# Editing a minibinder against a Bifidobacterium ABC transporter

The starting design is an 87-residue minibinder that sets a helix and several strands against an ABC transporter from Bifidobacterium. The target sequence may represent a single domain of that protein.

Target: MISKIALISERSMRDLVYADDGSGESNIDFLFNMQTPEGRPWPHELTVHVEIRPEKAPNDSEPVFSADVCYAVAFSGEKVSDKLTPEMLADLWPYVRPELVVQLRRYDLSSAILPLSIGFEAGGHR

Starting design: MSERIRRALDMLRALRAQDPRLLDHIIVLLSADPDDPDPRVVPIPFEYEGGRYTLFLGLDLYAGLSEEERAEIIAEVRRIFEEARRQ

Modelled complex:
């Protein structure tokens, strides 16, 4: 269970160089990484990286939107992992999503592309 | 390997090259359908040089992948780790 969470850094940008051809569909990609850094006051730091691209954009094009948000996180309970688990991701997303909504709105971009929740599916479990 | 998965792996490669400490776990959610407010990710565990890692793929990308295709994706992730380690 999350006992403490605080935003410690953020960075975002909107790139207007790529011309949207009007296809209307976009892809959003997330990368989550959790570390247990030495010499830091909180036990964990979560980094979330987000990129949005038009679905038909060239692979080597810049995203139309990118963001990095970093949180300091502390968990309560006995099974605190050094590595991000599906359960931790699901618990963290409700804190991450509002920040991404704010970031998108600052750039006059719709937040409708963001999931309301992220869960895990048992298709790869055992 | 689909173009969407290739793009996500290229993103991982670029981020790993910037900071090799960043990537203990990878979450790839490659589809944000406005009509699907609750997408799911599938955890795919793997090992690299004695460490344990988990690749998370969006369910819509995971569906329809054979075991061979999943192994190929993991092999590519391992190559990305190896490239970053040598820098």
């Amino acid at each position: 269970m999350i006992s403490k969470i605080a935003l410690i850094s953020e960075r975002s940008m909107r790139d207007l160089v790529y011309a949207d051809d009007g296809s209307g569909e976009s892809n959003i990609d997330f990368l989550f990484n959790m570390q247990t850094p030495e010499g830091r006051p909180w036990p964990h730091e979560l980094t979330v990286h987000v990129e949005i691209r038009p679905e038909k954009a060239p692979n080597d094009s810049e995203p139309v939107f990118s963001a990095d948000v970093c949180y300091a996180v502390a968990f309560s309970g006995e099974k605190v992992s050094d590595k991000l688990t599906p359960e931790m991701l699901a618990d963290l997303w409700p804190y991450v999503r509002p920040e991404l909504v704010v970031q998108l709105r600052r750039y006059d971009l719709s937040s409708a592309i963001l999931p309301l929740s992220i869960g895990f599916e048992a298709g790869g479990h055992r | 390997m689909s173009e969407r998965i290739r793009r996500a792996l290229d993103m991982l490669r670029a981020l790993r090259a910037q900071d090799p400490r960043l990537l203990d776990h990878i979450i790839v959610l490659l589809s944000a359908d406005p009509d699907d407010p609750d997408p799911r990710v599938v955890p795919i565990p793997f090992e690299y040089e004695g460490g344990r890692y988990t690749l998370f793929l969006g369910l819509d990308l995971y569906a329809g992948l054979s075991e061979e295709e999943r192994a190929e994706i993991i092999a590519e992730v391992r190559r990305i780790f190896e490239e970053a380690r040598r820098q």

On the binder's first helix, M11 and L15 rest against the target's sheet around L31 and H49. The binder's first strand lies along target residues D29 to F32, while its second meets the target loop around G119. All structures here are predictions, and effects on binding are computed from them, not measured. Each variant is built on, and compared with, the baseline, meaning the best design so far.

## H25E

H25E makes a far poorer predicted binder. The histidine, on the binder's first strand, packs against target K83 and L84 and hydrogen-bonds to the L84 backbone. With glutamate, no reliable complex emerges. A carboxylate probably cannot replace the ring's packing or donate such a bond, even with a lysine nearby.

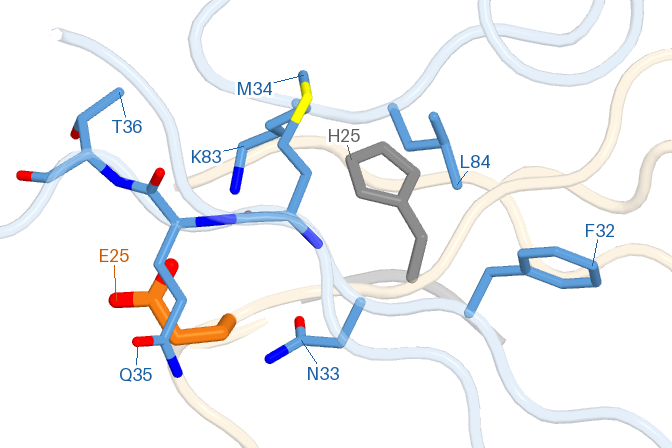
H25E overlaid on the earlier pose, with the old side chain gray, the new one orange, and target residues including M34, K83 and L84 blue. Only one of the repeated predictions is pictured each time, with dashes for its possible hydrogen bonds; the discussion ignores those that don't recur across predictions.

## L22R

The loop edit L22R gives a better predicted binder and becomes the baseline. Leucine lies against target N33, whereas arginine only grazes target Q35. Elsewhere, binder R4 gains packing on target N27 and a salt bridge to target D29. The benefit may therefore be indirect, since the new side chain itself touches so little.

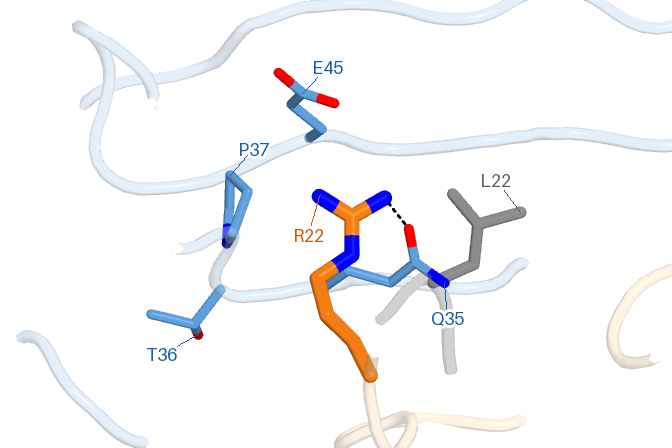
L22R near target Q35, T36 and E45, with the old binder overlaid on the new pose.

## R22M/V41I

With R22M/V41I, predicted binding is essentially unchanged, and neither edit is kept. Methionine trades the light touch on target Q35 for packing on N33. On the second strand, isoleucine preserves the backbone bonds to target G119 and E121 and the contact with F120, but not that with I118. Binder R40 loses its salt bridge to target E121. Gains and losses may cancel.

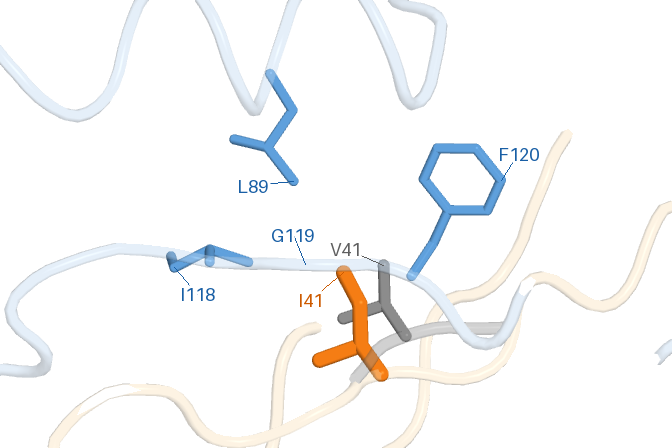
V41I beside target I118, G119 and F120.

## P43R

A poorer predicted binder results from P43R. This second-strand proline only brushes target E121 and G123, and arginine makes equally faint contact with target P86, G124 and H125. These contacts do not explain the decline.

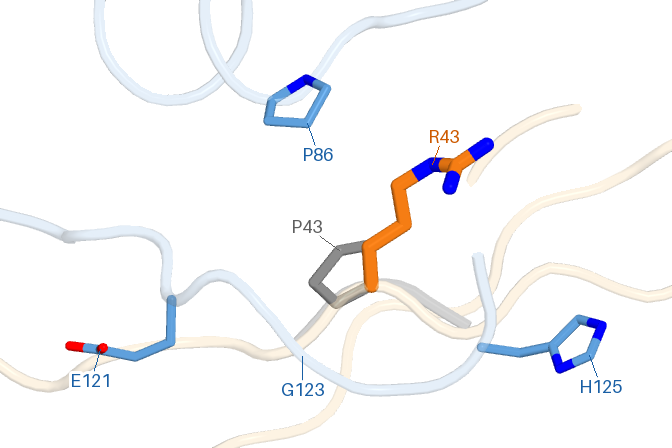
P43R with target P86, E121, G123 and H125.

## V28W

The V28W variant is a poorer predicted binder than the baseline. Valine, in the first strand, packs on target F32 and pairs with its backbone. Tryptophan reaches further, to target L89 and I118, but the backbone pairing disappears and the binder shifts. The indole suits these hydrophobic neighbours chemically, yet seems too bulky to let the strands stay aligned.

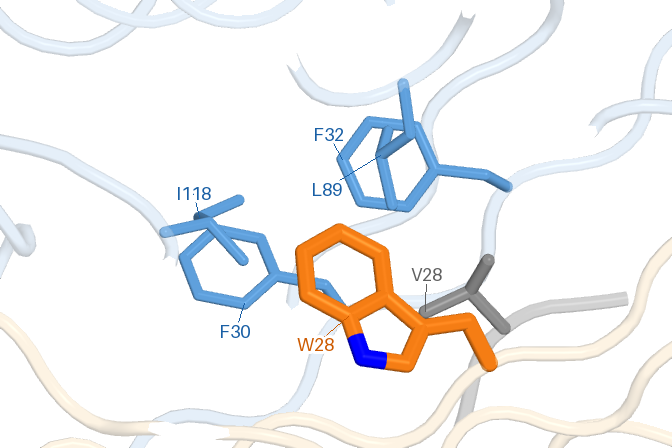
V28W among target F30, F32, L89 and I118.

## P34D

P34D leaves predicted binding about level and is not retained. The loop proline packs on target I113, which aspartate scarcely reaches. That hydrophobic contact appears to contribute little.

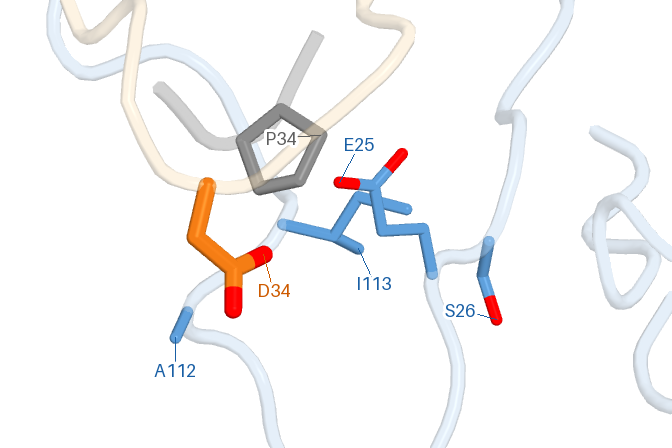
P34D near target E25, S26, A112 and I113.

## R22L/H25A

Together, R22L and H25A yield a far poorer predicted binder. In the baseline, R22 grazes target Q35 and H25 pairs with the backbone of target M34; the variant has no dependable pose. Because R22L simply restores the starting sequence at that site, H25A is the likely cause. Alanine can still form backbone bonds, so this result, like H25E, suggests that the histidine side chain matters.

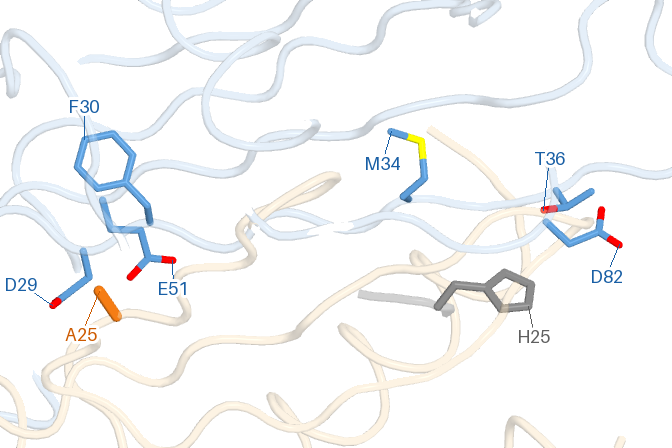
H25A overlaid on the earlier pose, with target residues including F30, M34 and D82.

## I27Y/R70S

I27Y/R70S is neither a better nor a poorer predicted binder, and the baseline stands. First-strand I27 lightly touches target L31 and F32, while tyrosine packs on F32 and L89. On the third helix, R70 has no stable partner and serine just reaches target R126. Binder R4 also gains a hydrogen bond to the target I28 backbone. The aromatic ring seems tolerated, but the added contacts bring no net benefit.

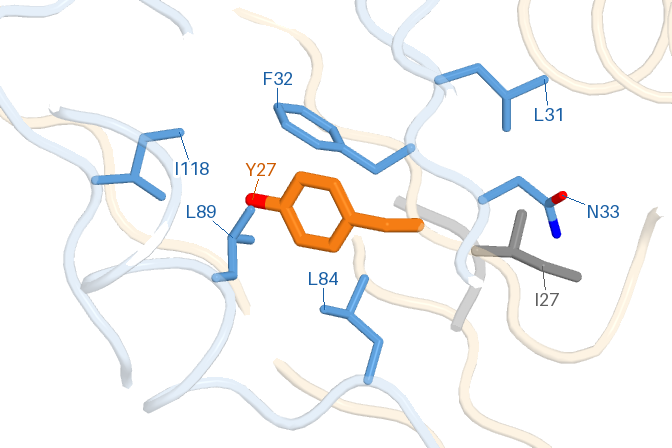
I27Y beside target L31, F32, L84 and L89.

## L30R/Y62W

The pair L30R/Y62W produces a poorer predicted binder. First-strand L30 bonds to the backbone of target F30 and packs on F30 and I118, whereas arginine merely skims target N27 and I28. Y62, on the second helix, lies against target G124 and H125, but tryptophan finds no lasting contact. Binder R4 and D19 gain hydrogen bonds, while R40 loses its salt bridge. A charge among hydrophobic neighbours is a plausible cost, although either edit could be responsible.

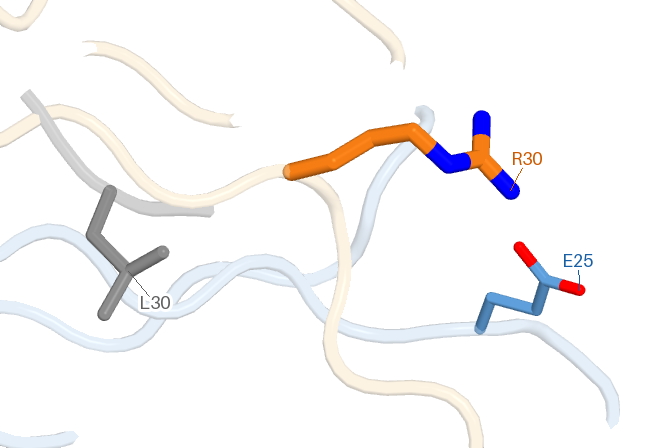
L30R with target E25, the old binder overlaid on the new pose.

## L15R/A32G

L15R/A32G is a better predicted binder, and both edits enter the baseline. On the first helix, arginine keeps leucine's packing on target L31 and H49, adding a hydrogen bond to H49 and a salt bridge to target D68. Its aliphatic stem can stand in for leucine while its charged tip reaches polar partners.

In the first strand, A32 packs on target P115 and pairs with the target I28 backbone; glycine pairs with target S26 instead. Binder I26 now bonds to the target F32 backbone, suggesting that the strand has slid into a new register. Binder R22 also settles against target N33 and T47. The credit cannot be divided between the edits.

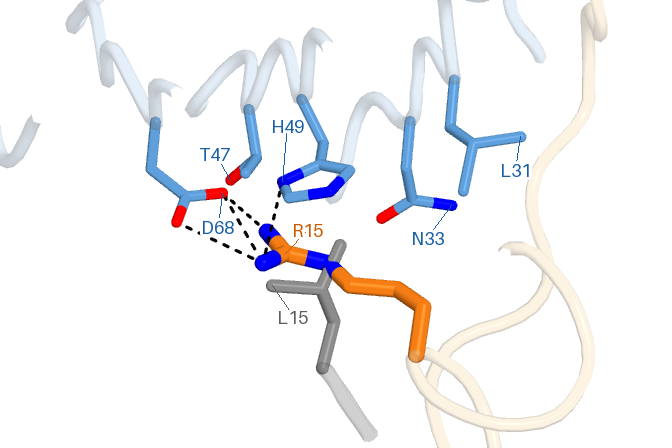
L15R with target L31, H49 and D68.

## M11F

Introducing M11F gives a poorer predicted binder. Methionine, on the first helix, spans target D29, L31, H49 and E51, but phenylalanine contacts only L31 and H49. The pose moves, and binder L12 and R15 lose packing on the target sheet. A rigid ring probably holds the helix away where a flexible chain can adapt, and new hydrogen bonds from binder R4 and H25 do not compensate.

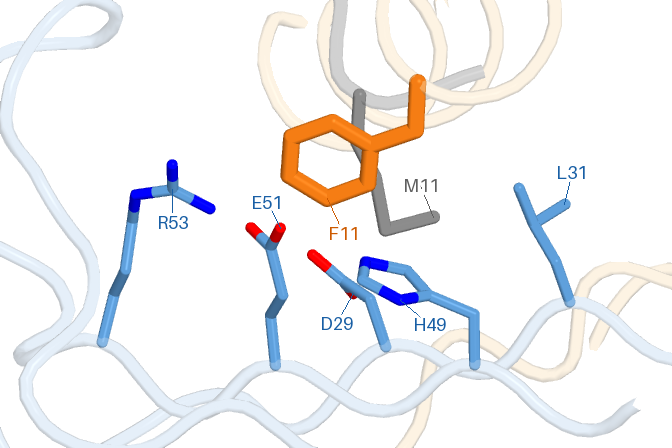
M11F against target D29, L31, H49 and E51.

## V28E

V28E turns the baseline into a far poorer predicted binder. In the current register, valine pairs with the target F30 backbone and packs on F30 and F32. The glutamate variant cannot be placed with confidence, probably because burying a charge against aromatic rings is costly. Alongside V28W, this points to a need for a compact hydrophobic side chain.

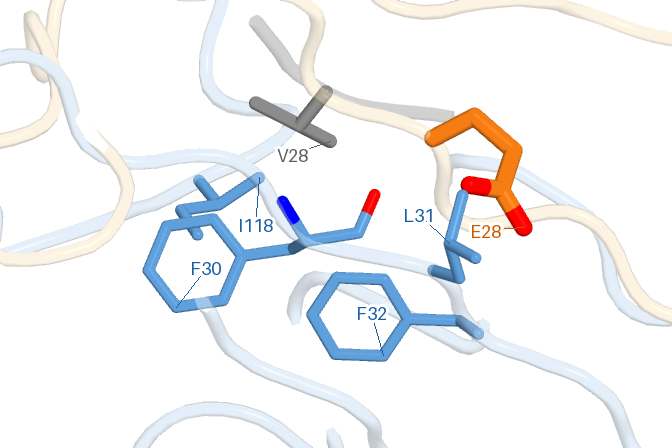
V28E overlaid on the earlier pose, near target F30, F32 and I118.

## G32E

With G32E, the design is a poorer predicted binder. Glycine bonds to the target S26 backbone, while glutamate holds no consistent contact. Further along the strand, binder L30 loses its backbone pairing with target I28, and binder I26 its packing on target F32. A long, charged side chain here seems to loosen the strand as a whole.

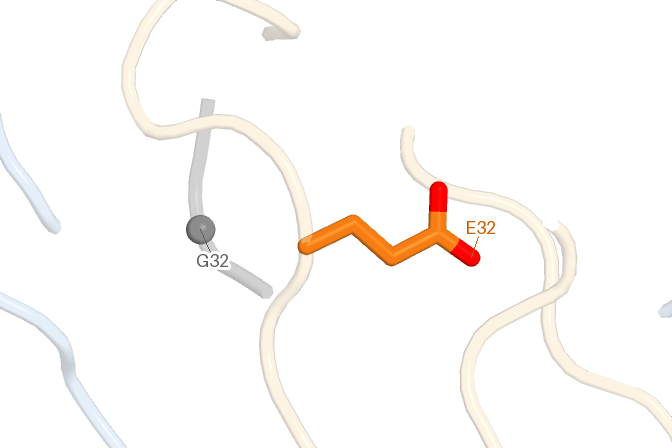
G32E, with the old binder overlaid on the new pose and no target residue close enough to draw.

## L29F

L29F delivers a far better predicted binder and is carried forward. Leucine and phenylalanine both pack on target D29, so the local contact does not explain the size of the gain. Elsewhere, binder H25 gains packing and a hydrogen bond with target M34, and binder D38 exchanges a hydrogen bond to target S117 for packing on L116. Binder M11 and P37 lose some packing. The ring may help seat the first strand, but this is an inference.

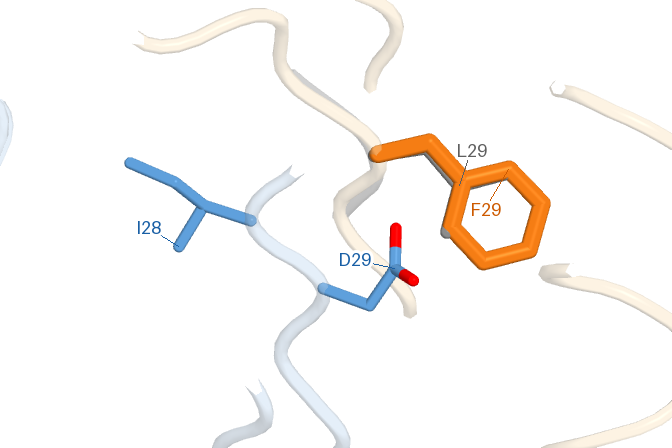
L29F beside target I28 and D29.

## L30E/P43S

Combining L30E with P43S makes a far poorer predicted binder. L30 pairs with the backbone of target I28 and packs on I28 and P115, none of which glutamate maintains. Binder position 43 stays marginal, exchanging a faint contact with target A122 for one with P86. Binder H25 also loses its hold on target M34, despite new packing elsewhere. The contacts cast suspicion on L30E, though the pair does not isolate it.

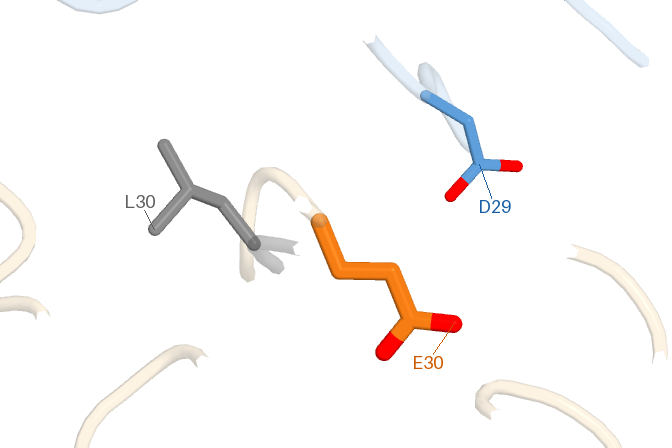
L30E near target D29, with the old binder overlaid on the new pose.

## L30Q

On its own, L30Q is a far poorer predicted binder. Glutamine keeps the backbone bond to target I28 but gives up leucine's packing on I28 and P115. Binder D38 also leaves target L116, and new contacts from binder R40, V41 and Y62 do not offset the losses. Since even a neutral polar residue is costly, the position appears to need hydrophobic packing, consistent with the arginine and glutamate variants.

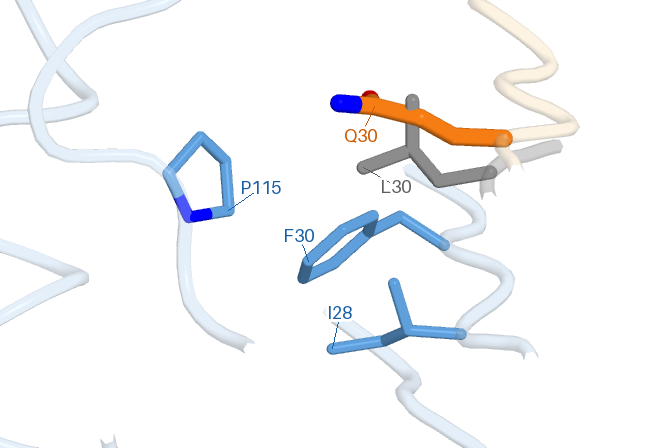
L30Q with target I28, F30 and P115.

## D24W

A far poorer predicted binder comes from D24W. The aspartate, in the loop leading into the first strand, packs on target L31; with tryptophan, no credible pose is found. That contact alone does not explain the loss, though a bulky ring may disturb the loop's shape.

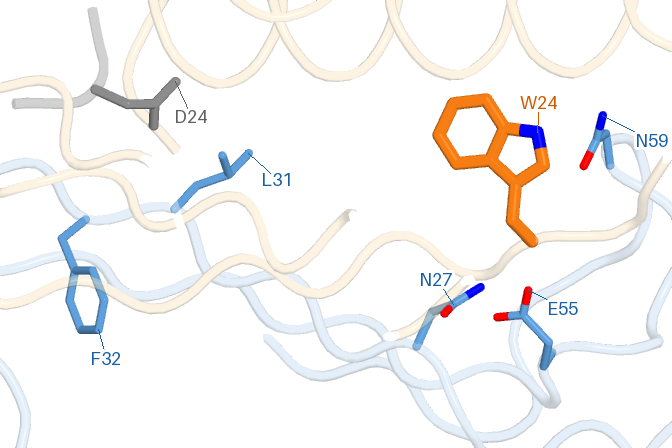
D24W overlaid on the earlier pose, with target residues including L31 and F32.

## The final design and what the target favors

The best design carries L15R/L22R/L29F/A32G. It is a far better predicted binder than the start, and its interface is modelled with confidence.

Final design: MSERIRRALDMLRARRAQDPRRLDHIIVFLSGDPDDPDPRVVPIPFEYEGGRYTLFLGLDLYAGLSEEERAEIIAEVRRIFEEARRQ

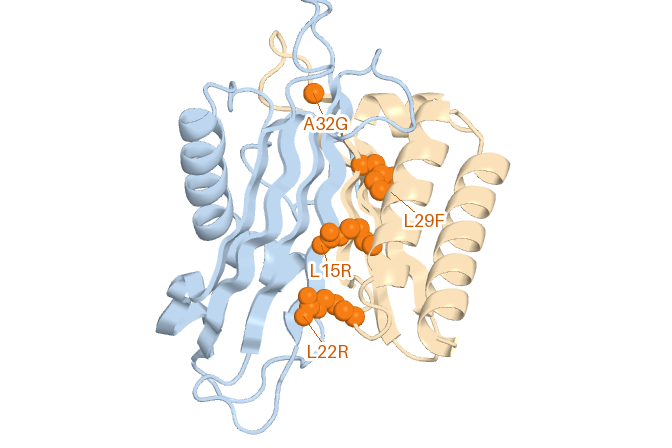
The final complex, with the target pale blue, the binder pale orange and side chains that differ from the start as orange spheres.

The predictions favor a binder whose first strand pairs backbone to backbone with the target from S26 to F32. Along that strand, they favor histidine at 25 beside target M34 and L84, a compact hydrophobe at 28 against target F30 and F32, phenylalanine at 29, and leucine at 30 against target I28 and P115. Position 32 seems best kept small.

On the binder's first helix, the favored design has flexible methionine at 11 and arginine at 15, the latter covering target L31 and H49 while reaching D68, although its benefit was seen only together with A32G. Binder R4 adds a salt bridge to target D29, and arginine improves on leucine at loop position 22.

The predictions argue against large aromatics at binder positions 11, 24 and 28, glutamate at 25, 28 or 32, polar residues at 30, and arginine at 43. Binder position 34 appears more forgiving, as do 27, 41 and 70 within the pairs tried. Extra contacts seem to offer little when they come at the expense of strand pairing or its hydrophobic packing.